Researcher: The target is a protein kinase domain-containing protein from Bacillaceae, possibly just one domain of it.

Its sequence is: MSDNHKKKKRLKKRRFLTKQERQLIERWVSQMGNYPLDTPYQKMKIAEQIMQLPYKMIGNGLNRMVFDLGNGYVLKVAVSGIGLTSNKKEYTLYHSCHKEIRPFLCPVLEMGEGWIVMKKVKRKAAININNLISLVMLSSTFYRNGILPVDLRLDNVALSTENKMIVIDYGLFIAL

The starting minibinder, 71 residues long, is: MEALINIIRDAASDDPKLQKRVEKVLEELEKSDDKDIAVALLMVVKAYFSKSDDDETREIAFSFLEIYASR

Backbone model:
């Protein structure tokens, strides 16, 4: 009974990435400090060359690359120390936050060395008065629950099928 | 709250027109009885002072925050 239960849990943890894919990400992460003079764009290109992941990149920024896993989830890979910290923050905050806050955070399913897997929420929040009001109310909700929502902008949220505003980038949030 | 206000003032220090708009918003927020809402507005304002968005989008968002703060 107990051995079969452990095997099922181990298989669930490997659902998103193969062992080879994780090793390629870990190789990149071990080397990313070797490029101190490179621009964020140059580091991103080097990371792509080292990892050669079979997924489409659908986003990038100064600190992370975002890949579409093609199964309703995204993979966020760090390209800086801030990116590593952001991945850890999103993972720990999602799993440790109060139940009243969790529905406003996009689910983080798994974390490894230099990467996390997050649910993909597709619908963008357009710039309009109603969405900006919702954003301020969301900001207040986080603050009242002991979370400082650093860099909360409409670009960092998405809308669920029920039109609920969900934060999809909370790597800079600070638990108070 | 005071630390956040100072951050926003510093972010606007290179643009005199923006400085005036920022001070107007800060004056209205200092009159607010609801500190949680005031902090929430300041956090959104700070997020939009980053130059990651285009100028038009930033202006629309800031104009809304000015109107909201003056309620």
């Amino acid at each position: 009974m107990s051995d079969n239960h452990k095997k099922k849990k181990r298989l669930k943890k490997r659902r998103f990435l193969t062992k080879q894919e994780r090793q390629l990400i870990e190789r990149w992460v071990s080397q990313m400090g070797n490029y101190p003079l490179d621009t964020p764009y140059q580091k991103m290109k080097i990371a792509e060359q080292i990892m050669q992941l079979p997924y489409k990149m659908i986003g990038n920024g100064l600190n992370r690359m975002v890949f579409d896993l093609g199964n309703g989830y995204v993979l966020k890979v760090a390209v800086s120390g801030i990116g590593l910290t952001s991945n850890k923050k999103e993972y720990t905050l999602y799993h440790s936050c109060h139940k009243e806050i969790r529905p406003f955070l996009c689910p983080v399913l798994e974390m490894g060395e230099g990467w996390i897997v997050m649910k993909k929420v597709k619908r963008k929040a357009a710039i309009n008065i109603n969405n900006l009001i919702s954003l301020v109310m969301l900001s207040s909700t986080f603050y009242r629950n002991g979370i400082l929502p650093v860099d909360l902008r409409l670009d960092n949220v998405a809308l669920s099928t029920e039109n609920k505003m969900i934060v999809i980038d909370y790597g800079l949030f600070i638990a108070l | 709250m005071e630390a956040l206000i100072n951050i926003i003032r510093d972010a606007a220090s290179d643009d005199p027109k923006l400085q005036k708009r920022v001070e107007k918003v800060l004056e209205e927020l200092e009159k607010s009885d609801d500190k949680d809402i005031a902090v929430a507005l300041l956090m959104v304002v700070k997020a939009y002072f980053s130059k990651s968005d285009d100028d038009e989008t930033r202006e629309i968002a800031f104009s809304f925050l000015e109107i909201y703060a003056s309620r």

Where does it sit?

Modeller: Binder helices 3 and 4 cover a helical patch that includes target L132, V136, S139 and R144, along with the target loop from L148 to D155. All structures and binding changes here are computed predictions, not measurements.

Researcher: Is F to M at binder position 64 good or bad for binding?

Modeller: Neither, as predicted, so the starting design remains the current lead. On helix 4, F64 rests against target I129, L132 and I133, while methionine keeps only L132. The smaller footprint appears to cost little.

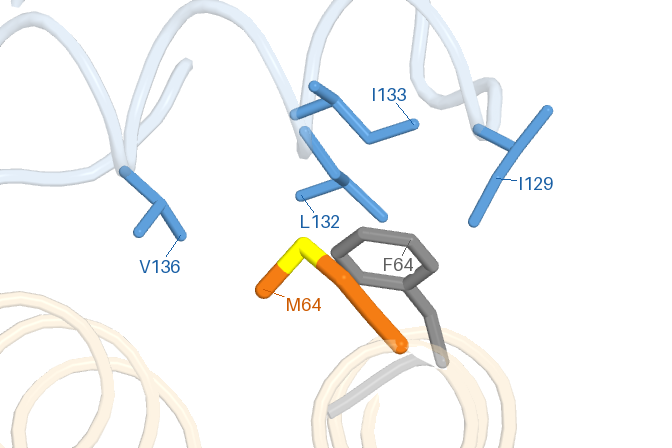
F to M at position 64, with the old side chain gray, the new one orange, and target I129, L132, I133 and V136 blue. Dashes in these pictures mark polar contacts in a single prediction; some don't hold up in repeat predictions, and the text doesn't count them.

Researcher: Does M to L at position 43 bind more tightly than the current lead?

Modeller: No, less tightly in the prediction. M43, on helix 3, lies against target L148, P149 and V150; with leucine, the binder cannot be placed reliably. A shorter, branched side chain may fit this loop poorly.

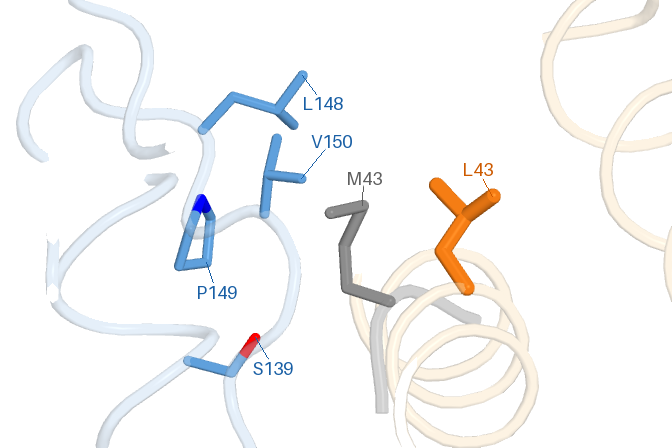
M to L at position 43, overlaid on the earlier pose, with target S139, L148, P149 and V150.

Researcher: Suppose someone swaps M to R at position 43. Is that an upgrade?

Modeller: No, a predicted downgrade, again with an uncertain placement. Arginine is long and flexible, but its charge probably suits methionine's nonpolar neighbours badly. M43 stays.

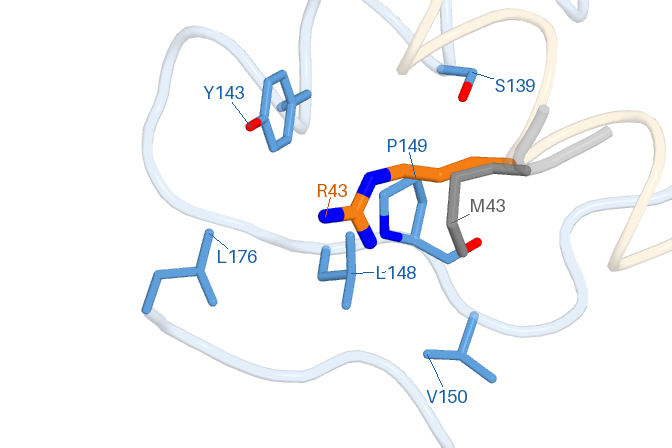
M to R at position 43, overlaid on the earlier pose, near target Y143, L148, P149 and V150.

Researcher: Good or bad: V to I at position 44 with T to E at position 57?

Modeller: Good, by prediction, and both carry forward. On helix 3, I44 keeps valine's contacts with target L135 and V136 and also reaches S139. On helix 4, E57 loses threonine's contact with target I127. Fuller packing at 44 may explain the gain, but the two replacements cannot be separated.

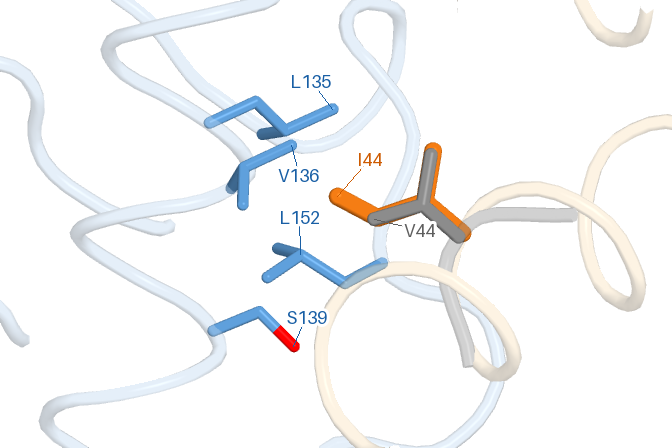
V to I at position 44, with target L135, V136, S139 and L152.

Researcher: Does D to T at position 34 with D to P at position 36 tighten binding?

Modeller: No, modelled binding is far weaker. In the starting design, both aspartates, one in a loop and one early in helix 3, form salt bridges with target R144. Without them, no dependable arrangement emerges. Lost charge pairing or proline's rigid backbone could be responsible.

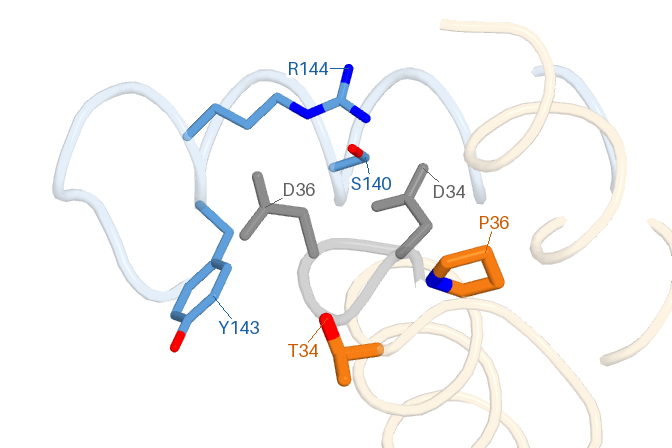
D to T at position 34 and D to P at position 36, overlaid on the earlier pose, with target S140, Y143 and R144.

Researcher: Would A to N at position 47 with Y to F at position 68 be an upgrade?

Modeller: No, a large predicted downgrade. Binder A47 sits against target D151 and R153, and binder Y68 against target V136. The new design has no reliable placement, and either replacement could be the cause.

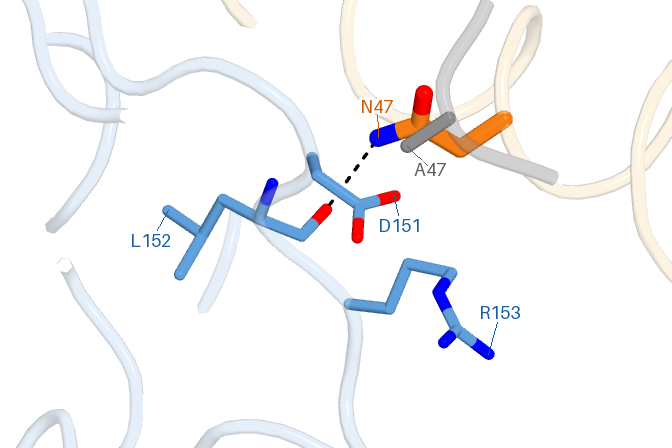
A to N at position 47, with target D151, L152 and R153.

Researcher: Is I to L at position 37 good or bad?

Modeller: Good, with a large computed gain, making this the current lead. On helix 3, I37 contacts target M137, whereas leucine only grazes V136. Elsewhere, binder M43 picks up target P149, and binder K51 loses a like-charge approach to target R153. The binder may settle differently; leucine's own contacts don't explain the gain.

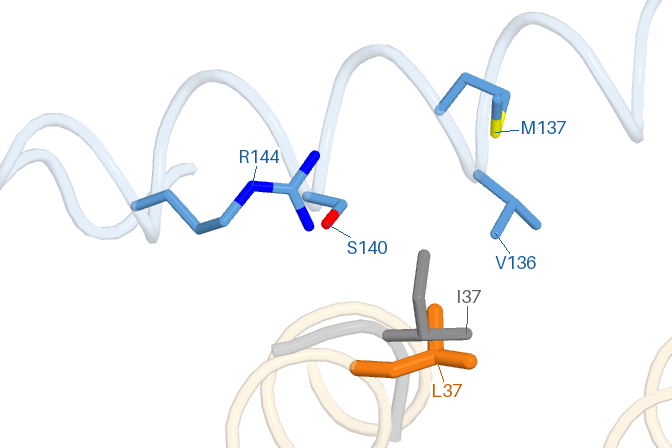
I to L at position 37, with target V136, M137, S140 and R144.

Researcher: Does A to N at position 47, on its own, bind more tightly?

Modeller: No, it is predicted to bind far less tightly. Alanine's fit against target D151 and R153 gives way to an uncertain placement. This replacement is damaging by itself, probably because helix 3 has little room beside that loop.

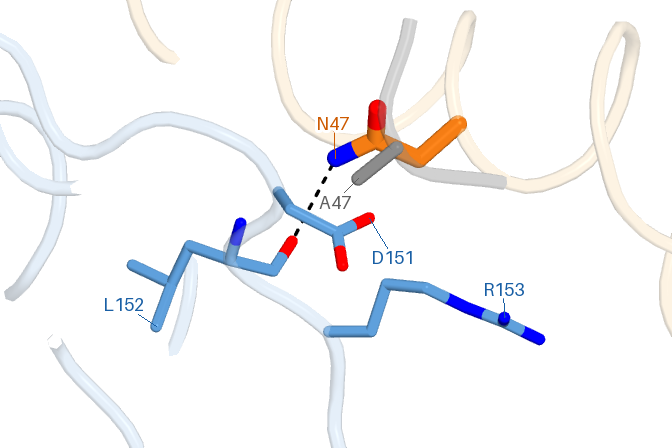
A to N at position 47, beside target D151, L152 and R153.

Researcher: Suppose we take D to P at position 55 and E to V at position 57. An upgrade?

Modeller: No, a steep downgrade in the model. Binder D55 has no lasting target contact, while E57 in the current lead touches target I127, near D155. The altered binder finds no convincing position. Proline and valine both form helices poorly, so either might disturb helix 4.

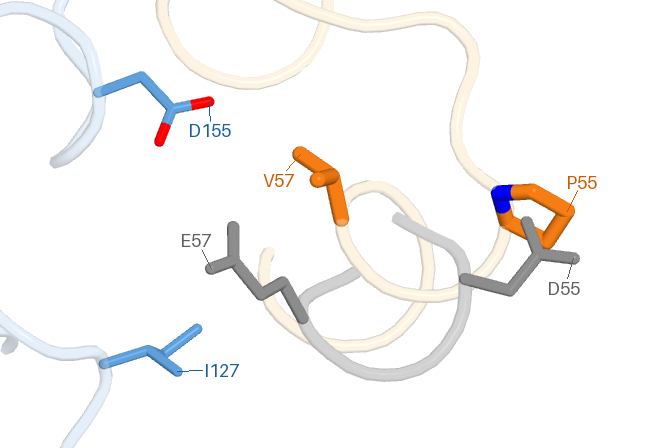
D to P at position 55 and E to V at position 57, overlaid on the earlier pose, with target I127 and D155.

Researcher: Good or bad for binding: S to D at position 63?

Modeller: Bad, the prediction says. Neither residue on helix 4 touches the target consistently. Binder K51 gains a salt bridge with target D155 but also approaches the positive R153. These mixed changes don't clearly explain the loss.

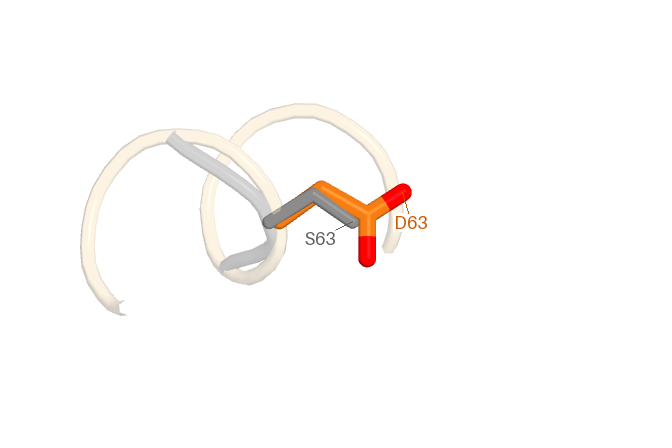
S to D at position 63, with no target residue close enough to draw.

Researcher: Does A to V at position 61 bind more tightly than the current lead?

Modeller: Yes, far more tightly by prediction, so it carries forward. On helix 4, alanine only brushes target I127 and L132, while valine packs against L132. It plausibly fills a hydrophobic gap, although binder I60 loses contact with target I127.

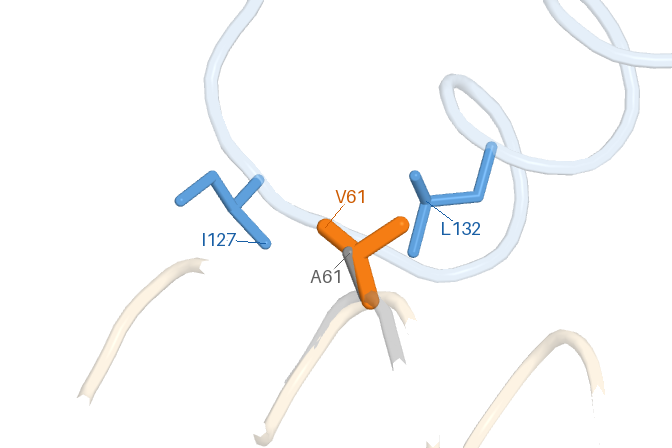
A to V at position 61, with target I127 and L132.

Researcher: Would F to I at position 64 be an upgrade?

Modeller: No, it is predicted to be more of a wash, and F64 stays. Isoleucine keeps target L132 and trades I133 for I129, while binder Y68 takes up I133. As with methionine, another hydrophobic side chain seems to serve.

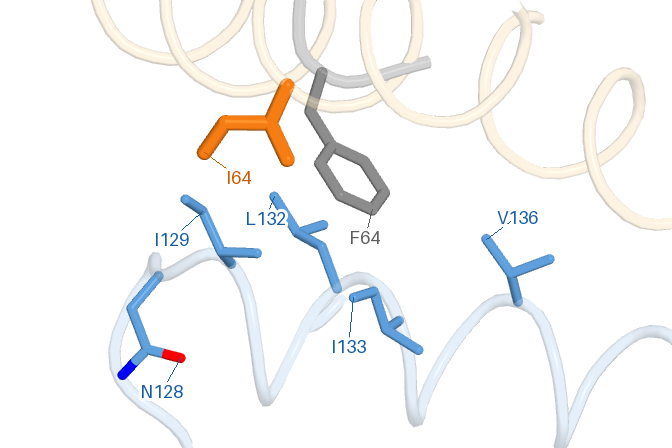
F to I at position 64, with target N128, I129, L132, I133 and V136.

Researcher: Is I to Y at position 44 good or bad?

Modeller: Bad, with a large predicted loss. Isoleucine nestles among target L135, V136 and S139, whereas tyrosine leaves the binder's position in doubt. Its ring is probably too bulky for that space.

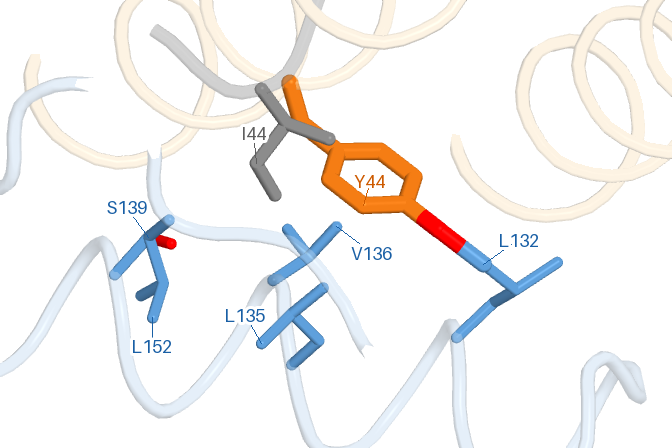
I to Y at position 44, with target L132, L135, V136, S139 and L152.

Researcher: Does A to N at position 40 give tighter binding?

Modeller: No, computed binding is far weaker. A40, on helix 3, lies against target S139 and S140, with a backbone hydrogen bond to S139. Asparagine hydrogen-bonds to both and reaches Y143, but binder D34 loses its salt bridge to target R144, D36 its packing there, and I44 its contact with S139. The larger side chain may wedge the surfaces apart.

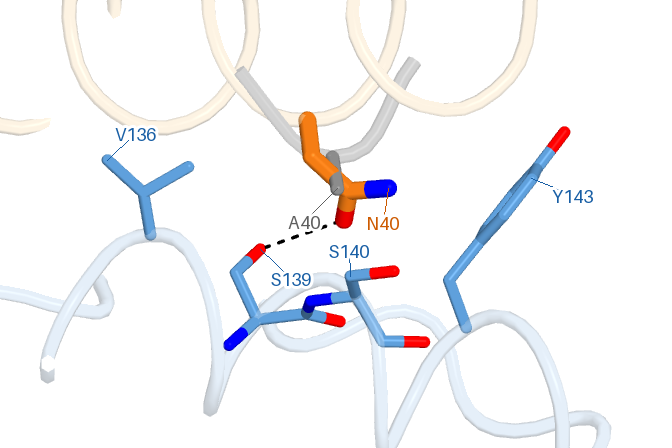
A to N at position 40, with target V136, S139, S140 and Y143.

Researcher: Suppose it is A to S at position 40 instead. An upgrade?

Modeller: No, a predicted downgrade, though milder than asparagine. Serine keeps alanine's contacts, yet the same two contacts with target R144 go, as does binder V61's with target L132. Even a hydroxyl may be enough to shift the binder.

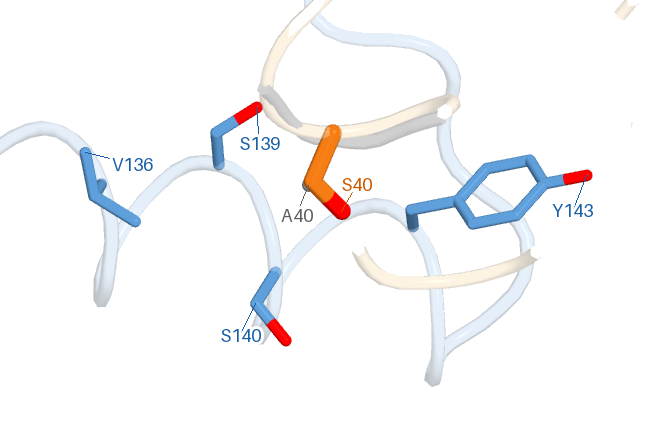
A to S at position 40, with target V136, S139, S140 and Y143.

Researcher: Good or bad: E to Y at position 57?

Modeller: Bad, by a wide margin in the prediction. Glutamate touches target I127 despite the nearby negative D155. Tyrosine removes that like-charge pairing, yet yields no trustworthy placement. Bulk may matter, but the contacts don't settle it.

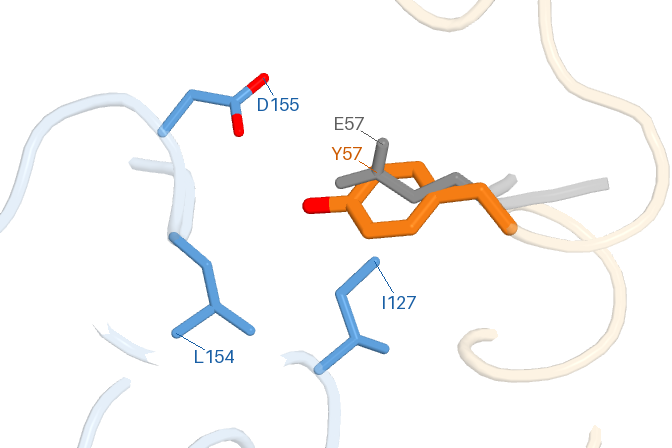
E to Y at position 57, overlaid on the earlier pose, with target I127, L154 and D155.

Researcher: Which design is best overall?

Modeller: The one carrying I to L at position 37, V to I at 44, T to E at 57 and A to V at 61. It is predicted to bind far better than the start, with a confidently modelled interface.

Its sequence is: MEALINIIRDAASDDPKLQKRVEKVLEELEKSDDKDLAVALLMIVKAYFSKSDDDEEREIVFSFLEIYASR

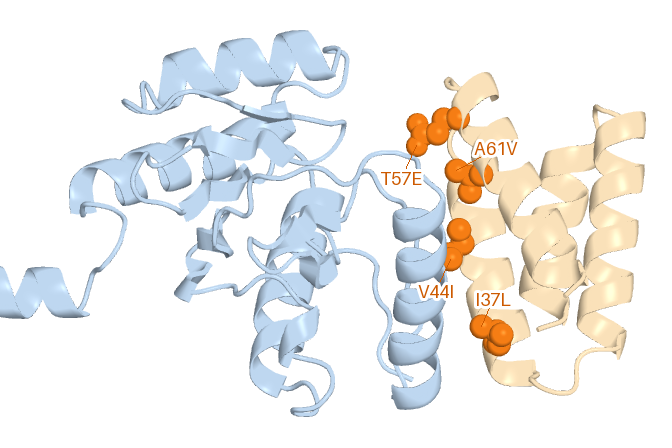
The whole final complex, with the target pale blue, the binder pale orange, and side chains that differ from the start as orange spheres.

Researcher: What does this target want from a binder?

Modeller: The predictions favor a closely fitting helix 3: alanine at 40 and 47, methionine at 43 against the target loop, a medium aliphatic residue at 44, and leucine at 37. Acidic residues at 34 and 36 face target R144, while binder Y48, never varied, hydrogen-bonds to the backbone of target L154.

On helix 4, they favor valine at 61 against target L132, accept several hydrophobic residues at 64, and prefer glutamate to tyrosine at 57. They argue against larger polar residues at 40 or 47, leucine or arginine at 43, tyrosine at 44 and aspartate at 63. Both proline-containing pairs also fare badly, though proline's own share is unknown.